Side-chain swaps in a nanobody against a BolA family regulator

The target was a BolA family transcriptional regulator from Alphaproteobacteria.

Target sequence: MCDGADIMVSIIKIDNKLRSAFHPDYLEVSDDSLAHKGHLNYKQGTVTHIKIKIKSSSFKDKTKISMHQLIYKTLAEEIKMGLHAISIEADE

Starting nanobody, numbered sequentially along the chain: QVQLQESGGGLVQPGGSLRLSCAASGSLDNLLAFGWYRQAPGKQREPVAISFTFEPPHYAEPVKGRFTISRDNAQNKVYLQMNSLKPEDTAVYYCWLELVEEEEPSWGQGTQVTVSS

Modelled complex:
Amino acid sequence: MCDGADIMVSIIKIDNKLRSAFHPDYLEVSDDSLAHKGHLNYKQGTVTHIKIKIKSSSFKDKTKISMHQLIYKTLAEEIKMGLHAISIEADE
Amino acid sequence: QVQLQESGGGLVQPGGSLRLSCAASGSLDNLLAFGWYRQAPGKQREPVAISFTFEPPHYAEPVKGRFTISRDNAQNKVYLQMNSLKPEDTAVYYCWLELVEEEEPSWGQGTQVTVSS
Repeated sequence: MCDGADIMVSIIKIDNKLRSAFHPDYLEVSDDSLAHKGHLNYKQGTVTHIKIKIKSSSFKDKTKISMHQLIYKTLAEEIKMGLHAISIEADE
Repeated sequence: QVQLQESGGGLVQPGGSLRLSCAASGSLDNLLAFGWYRQAPGKQREPVAISFTFEPPHYAEPVKGRFTISRDNAQNKVYLQMNSLKPEDTAVYYCWLELVEEEEPSWGQGTQVTVSS
């Protein structure tokens, strides 16, 4: 009945949200969940660990702190839904 | 909305130390981020130390190596240990946090830190 993609964290949704928020010149969102299989907080069947590489002119003149704040805020719902490890490489 | 109250500010000599505390009215189990901002007279409010949930703490360049952010979830408190204080650190310091379930961040009222001879 429910579409699993609508109630689970997905790479495609995260990618779309980051593109909509930052209009990046470069964006790569990687599912890093399998590299953490067997660790606490790993959940099979959903994305729990991601790596983000993002380059956006919207980060011009922003500190590293400010860039990370914006990314965390953009993904607040995914964090609530089970995403709990985010590695960020952000640049202008 | 979680309410925040800072304490521990005051007057201190250059080279001295202060520990700021921030008491939260609710649980800190669902943080996105927490930290401290400051605003010096005539300047914009700026981040000092921010801890994002999945990352080591981030510090502004002028305070790296001198300030340490921490928290105590059992007591619902956030701290800023400030060592080797300089006159340039004089400002109102604000506790700040953002919960996963809250759309807006929560701010404290501010505590004055004055570093002067």

Every structure and effect reported here came from computer prediction, with nothing measured.

The first trial introduced p.Ala33Leu in CDR1 with p.Thr53Val and p.Phe54Leu in CDR2, and these swaps greatly improved predicted binding. The binder's Ala33 had made no steady contact, whereas Leu33 reached target Gln69. Its Leu54 kept the phenylalanine's backbone hydrogen bond to target Tyr72 and its packing against Tyr72, Ile79 and Leu83 through Ile86, and added a backbone-to-backbone hydrogen bond with Ile86. The smaller side chain may have let the two backbones meet. Binder position 53 only grazed Tyr72 either way. The credit could not be divided here, and the triple variant became the current lead.

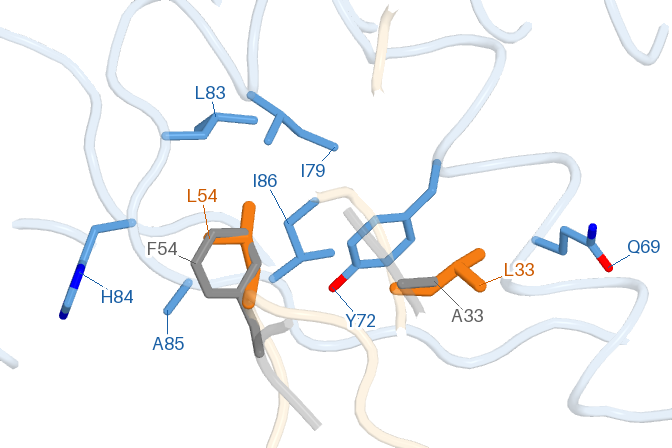
Binder swaps p.Phe54Leu and p.Ala33Leu near target Gln69, Tyr72, Ile79 and Ile86, with old side chains in gray, new ones in orange and target residues in blue. These views use one predicted model apiece and draw its polar contacts as dashes; the text follows the consensus of the predictions, so the two can differ.

The next trial combined p.Phe52Tyr in CDR2 with p.Val100Thr and p.Glu103Ile in CDR3, and this form was predicted to perform far worse than the current lead. It could not be placed reliably on the target. The binder's Phe52 had nestled against target Ile65, His68, Gln69 and Tyr72, and its Val100 against Ala76, while Glu103 hardly met Lys73. Adding hydroxyl groups at two packing positions might have been costly, but no swap could be singled out.

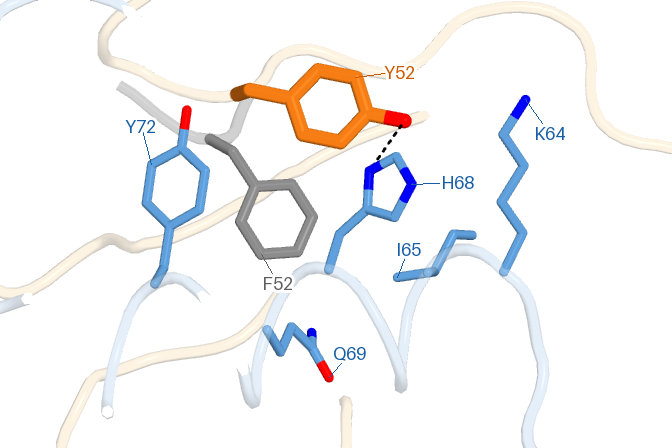
Binder swap p.Phe52Tyr with target Ile65, His68, Gln69 and Tyr72.

What p.Asn30Trp, p.Glu55Gln and p.Glu102Tyr together did to predicted binding was reduce it sharply. Again no dependable pose emerged. The binder's Glu55, in CDR2, had hydrogen-bonded to target His68 and Tyr72, and glutamine would replace its charged carboxylate with a neutral amide. The bulky rings added to the binder in CDR1, where Asn30 had brushed target Lys80, and in CDR3, beside target Lys73, were also possible causes.

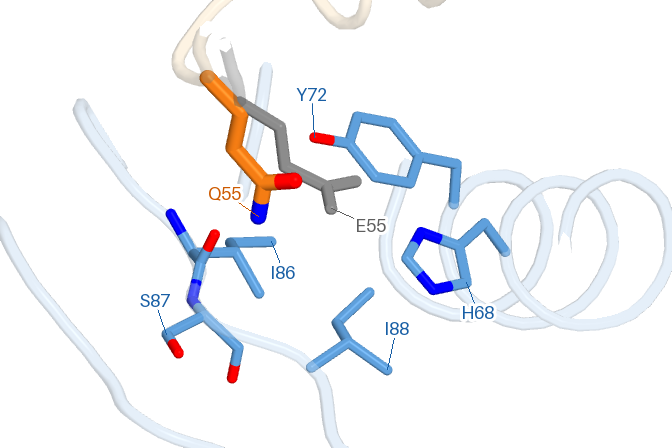
Binder swap p.Glu55Gln, laid onto the earlier design's pose, with target His68, Tyr72 and Ile86.

When introduced alone into CDR3, p.Glu98Met improved predicted binding. The binder's Glu98 had formed a salt bridge with target Lys73 and a hydrogen bond to Gln69. Met98 gave up both but still lay against Lys73, and binder Val100 gained contact with target Lys80. A lysine has a long hydrocarbon stem, and covering it with a flexible nonpolar side chain may have been worth more than a charge pair that must compete with water. Met98 joined the current lead.

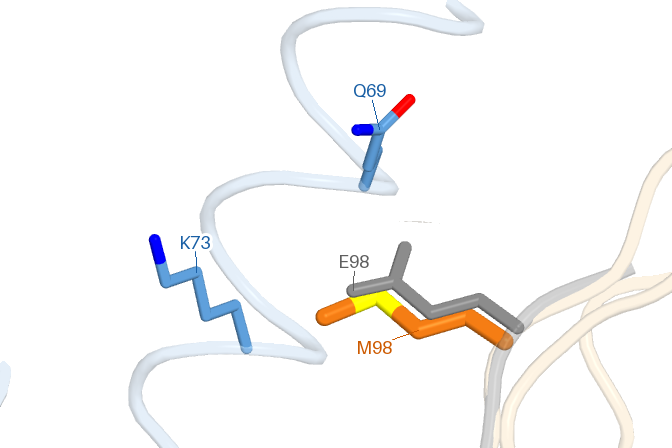
Binder swap p.Glu98Met with target Gln69 and Lys73.

Against the target, the form carrying p.His58Tyr in CDR2 and p.Trp96Gln in CDR3 was predicted to perform better than the current lead. The binder's His58 had only skimmed target His68, whereas Tyr58 rested on Ile65, a natural partner for an aromatic ring. Binder position 96 stayed marginal, and a backbone hydrogen bond to target Lys73 was seen from binder Glu102 and no longer from Glu103. The tyrosine offered the readier explanation, although it was not tested alone. Both swaps were carried forward.

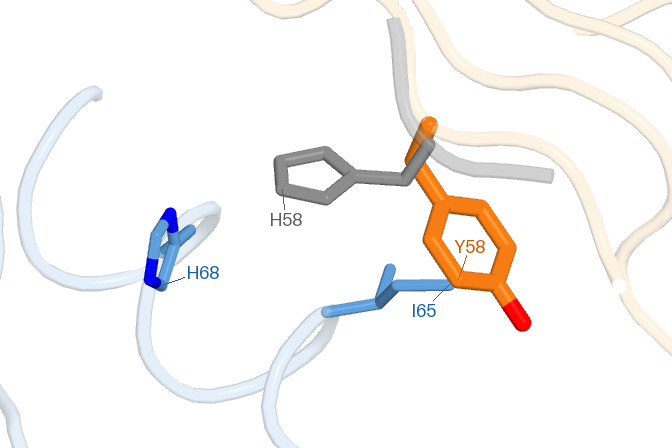
Binder swap p.His58Tyr with target Ile65 and His68.

The effect of p.Leu32Ile in CDR1 was to reduce predicted binding. The binder's Leu32 had spanned target Tyr72, Ala76 and Ile79, but Ile32 reached only Tyr72. Binder Tyr58 also lost target Ile65, and binder Val100 lost Lys80. Isoleucine is the same size as leucine but branches closer to the backbone, so this helical patch seemed to depend on shape as well as hydrophobicity. Leu32 was retained.

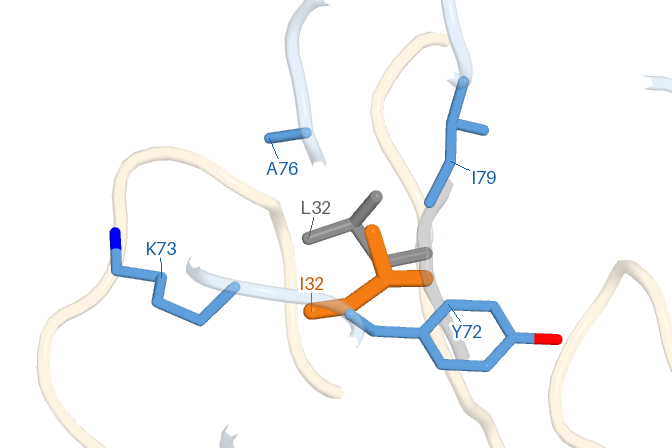
Binder swap p.Leu32Ile with target Tyr72, Ala76 and Ile79.

Introducing p.Phe52Tyr with p.Glu102Asp severely impaired predicted binding. The pose shifted, and the binder's Tyr52 kept target Ile65 and His68 but lost Gln69 and Tyr72. The backbone of binder Asp102 bonded to target Gln69 in place of Lys73, while binder Leu32 left Ala76 and Ile79 for His68 and Gln69. Tyr52 had now appeared in two poor variants, suggesting that the site had little room for its hydroxyl, though other swaps accompanied it both times.

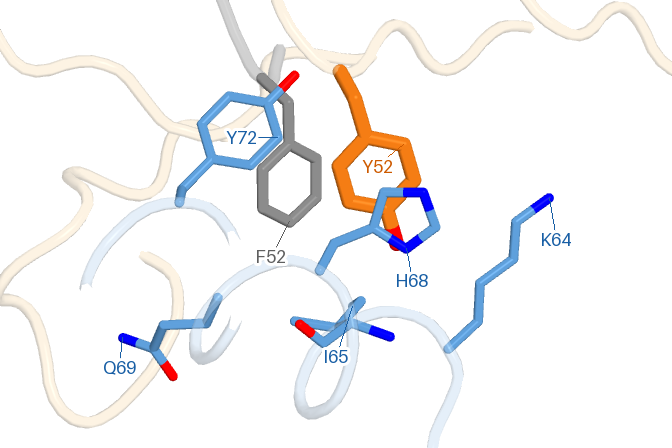
Binder swap p.Phe52Tyr with target Lys64, Ile65, His68, Gln69 and Tyr72.

The p.Leu33Tyr, p.Leu54Ile and p.Tyr58Leu form was predicted to fall far below the current lead. The binder's Tyr33 still met target Gln69, and its Leu58 spread across Lys64, Ile65 and His68. Binder Ile54, however, lost contact with target Leu83 and the backbone hydrogen bonds to Tyr72 and Ile86. Branching near the backbone may have disturbed the loop's fit, although the other swaps could have contributed. Fresh contacts elsewhere, including a hydrogen bond from binder Tyr37 to target Gln69, did not compensate.

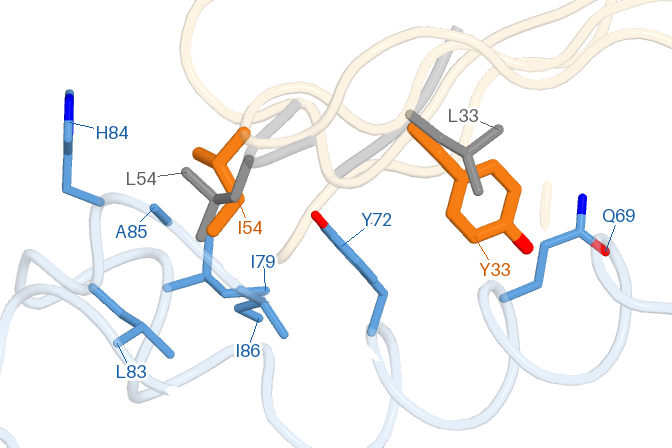
Binder swaps p.Leu54Ile and p.Leu33Tyr with target Gln69, Tyr72, Ile79, Leu83 and Ile86.

What p.Leu32Gln, p.Phe52Val and p.Glu55Tyr did jointly was cut predicted binding steeply. No trustworthy arrangement of the complex was found. All three original binder residues had touched target Tyr72, and the swaps made a nonpolar side chain polar, shrank an aromatic one and removed a hydrogen-bonding carboxylate. Any of these might have undermined the fit around that ring.

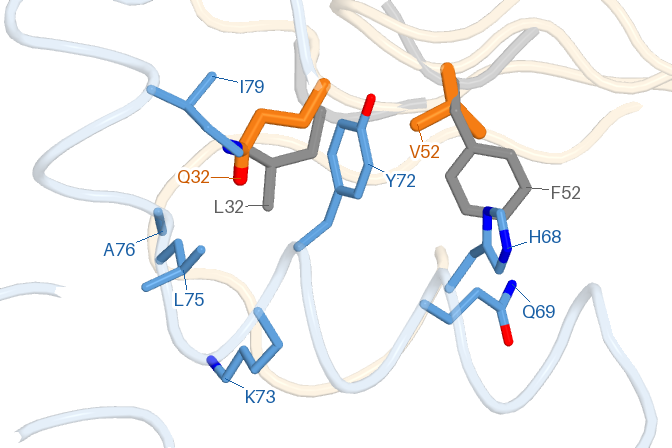
Binder swaps p.Leu32Gln and p.Phe52Val, laid onto the earlier design's pose, with target His68, Tyr72, Ala76 and Ile79.

On its own, p.Glu55Asp greatly impaired predicted binding. The binder's Asp55 preserved the charge and the hydrogen bonds to target His68 and Tyr72, but no longer packed against Tyr72. Binder Leu54 lost its own packing on that ring and its backbone bond with target Ile86, and binder Phe52 lost Ile65. Being one carbon shorter, aspartate may have pulled the loop out of position to reach the same partners.

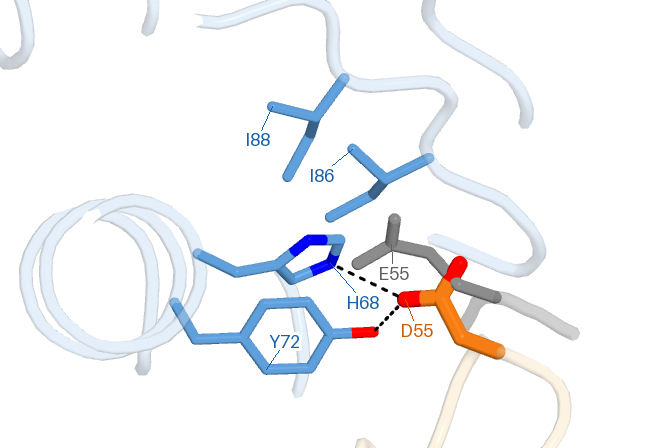
Binder swap p.Glu55Asp with target His68, Tyr72, Ile86 and Ile88.

With p.Val53Asp and p.Glu103Leu, the binder was predicted to perform much worse than the current lead. Both positions had been peripheral, and both gained contacts: binder Asp53 hydrogen-bonded to the backbone of target Ile86, and binder Leu103 lay against Ala76. Yet the pose moved, separating binder Leu32 from target Ala76, and binder Leu33 and Phe52 from Gln69. The new contacts apparently came at the expense of a better overall arrangement.

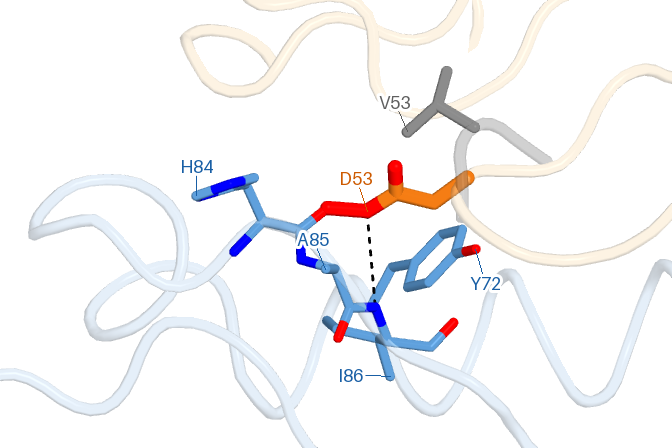
Binder swap p.Val53Asp, with the old binder laid onto the new pose, near target Tyr72, His84, Ala85 and Ile86.

The pairing of p.Leu32Gln and p.Leu54Val reduced predicted binding drastically. The variant had no reliable pose from which to read new contacts. Both binder leucines had covered target Tyr72 and Ile79, so a polar amide at one position and a shorter side chain at the other probably left that hydrophobic surface poorly matched. Their separate costs remained unknown.

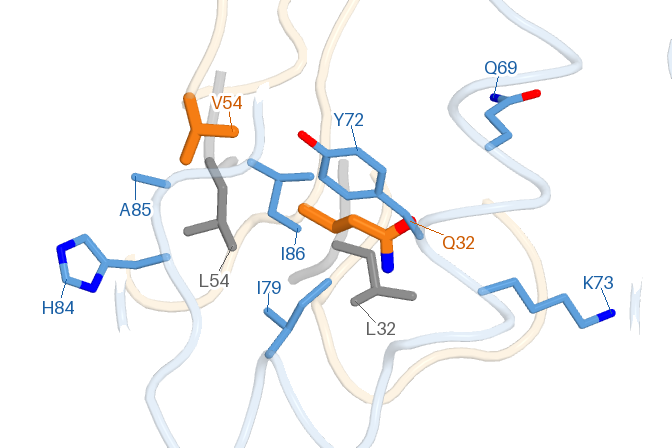
Binder swaps p.Leu54Val and p.Leu32Gln with target Tyr72, Ile79, His84 and Ile86.

When introduced together, p.Leu32Met, p.Val53His and p.Glu55Thr badly impaired predicted binding. This complex, too, could not be modelled with confidence. Methionine kept binder position 32 nonpolar but changed its shape, histidine added bulk at position 53, and threonine was probably too short to replace Glu55 against target His68 and Tyr72. The last idea agreed with the aspartate result, but remained an inference.

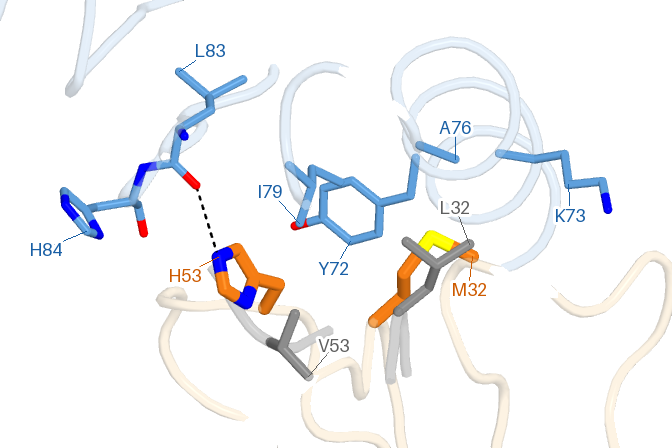
Binder swaps p.Leu32Met and p.Val53His with target Tyr72, Ala76, Ile79 and Leu83.

The p.Leu54Phe form, which restored the starting residue, was predicted to perform far worse than the current lead. The binder's Phe54 kept most of the leucine's contacts but lacked target Leu83 and the backbone-to-backbone hydrogen bond with Ile86. This swap isolated position 54, and so suggested that Leu54 had contributed to the gain in the first trial. The larger ring may have held the binder loop away from the target strand.

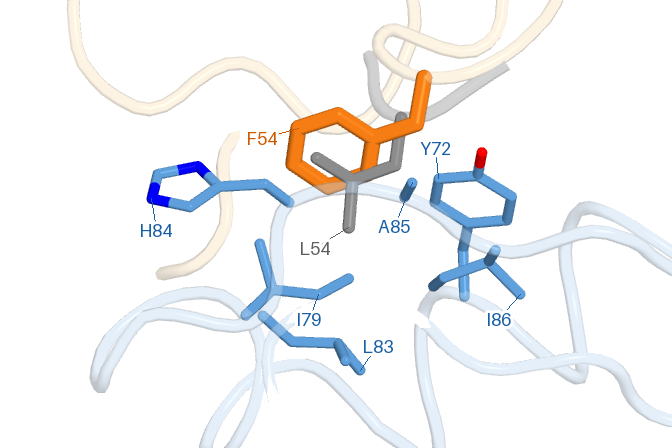
Binder swap p.Leu54Phe with target Tyr72, Ile79, Leu83 and Ile86.

What p.Leu32Ser, p.Leu33Met and p.Val53Thr did to predicted binding was lower it greatly. The binder's Met33 still rested on target Gln69, and its Thr53 grazed Tyr72 as valine had. Binder Ser32, by contrast, scarcely reached Tyr72 and left Ala76 and Ile79 altogether, while binder Glu102 lost its backbone bond to target Lys73. The small, polar serine was the likeliest cause, though not a proven one.

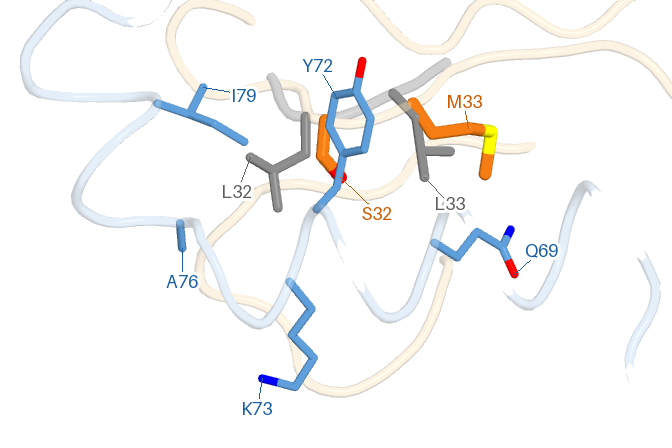
Binder swaps p.Leu32Ser and p.Leu33Met with target Gln69, Tyr72, Ala76 and Ile79.

Placed in CDR3, p.Glu101Asp had essentially no effect on predicted binding. Neither side chain made steady contact with the target, which probably explained why the shortening that had been so costly at binder position 55 was tolerated here. The current lead kept Glu101.

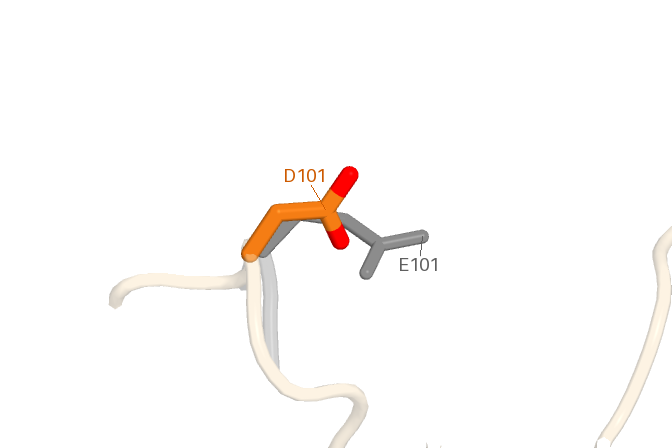
Binder swap p.Glu101Asp, with no target residue close enough to be drawn.

Against the target, the p.Leu54Arg form was predicted to perform worse than the current lead. The binder's Arg54 kept the backbone hydrogen bonds to target Tyr72 and Ile86 and added bonds to the backbone of Ile79, Leu83 and His84, but stopped packing against Leu83. Preserving the Ile86 bond may have made the loss milder than with phenylalanine. Even so, the extra bonds apparently did not repay the cost of placing a charge in a largely nonpolar site.

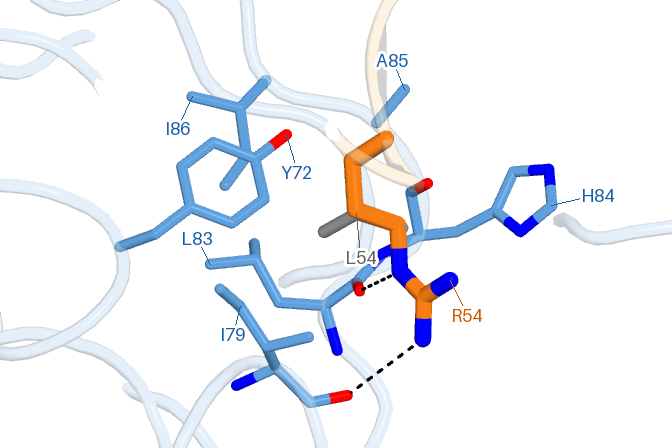
Binder swap p.Leu54Arg with target Tyr72, Ile79, Leu83, His84 and Ile86.

The best design overall was the one reached in the fifth trial, carrying p.Ala33Leu, p.Thr53Val, p.Phe54Leu, p.His58Tyr, p.Trp96Gln and p.Glu98Met. Its interface was modelled with confidence, and it was predicted to bind far better than the starting nanobody.

Final sequence: QVQLQESGGGLVQPGGSLRLSCAASGSLDNLLLFGWYRQAPGKQREPVAISFVLEPPYYAEPVKGRFTISRDNAQNKVYLQMNSLKPEDTAVYYCQLMLVEEEEPSWGQGTQVTVSS

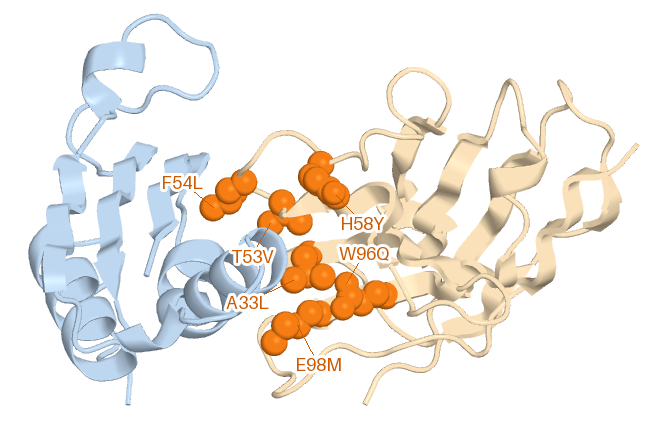
The whole final complex, with the target in pale blue, the binder in pale orange and side chains that differ from the start as orange spheres.

The predictions favored a binder fitted closely around target Tyr72. Leucine at binder position 54 covered the patch running from Tyr72 and Ile79 to Ile86 while allowing a backbone bond to the target strand. Leucine at binder position 32 covered target Tyr72, Ala76 and Ile79, and glutamate at 55 had the length to pack on Tyr72 while bonding to it and His68. Binder Phe52 lay across target Ile65, His68, Gln69 and Tyr72, although its replacements were never tested alone. Around this core, the predictions preferred methionine to glutamate at binder position 98, against target Lys73. Binder Leu33 on target Gln69 and Tyr58 on Ile65 also belonged to the favored design, with less certain individual value.

The predictions argued against isoleucine at binder position 32, an aromatic ring or a charge at 54, and a shorter acid at 55. More tentatively, they disfavored polar residues at 32, branching near the backbone at 54 and a hydroxyl on the ring at 52. Additional hydrogen bonds were no guarantee of improvement, particularly when they came with a shifted pose or lost nonpolar packing.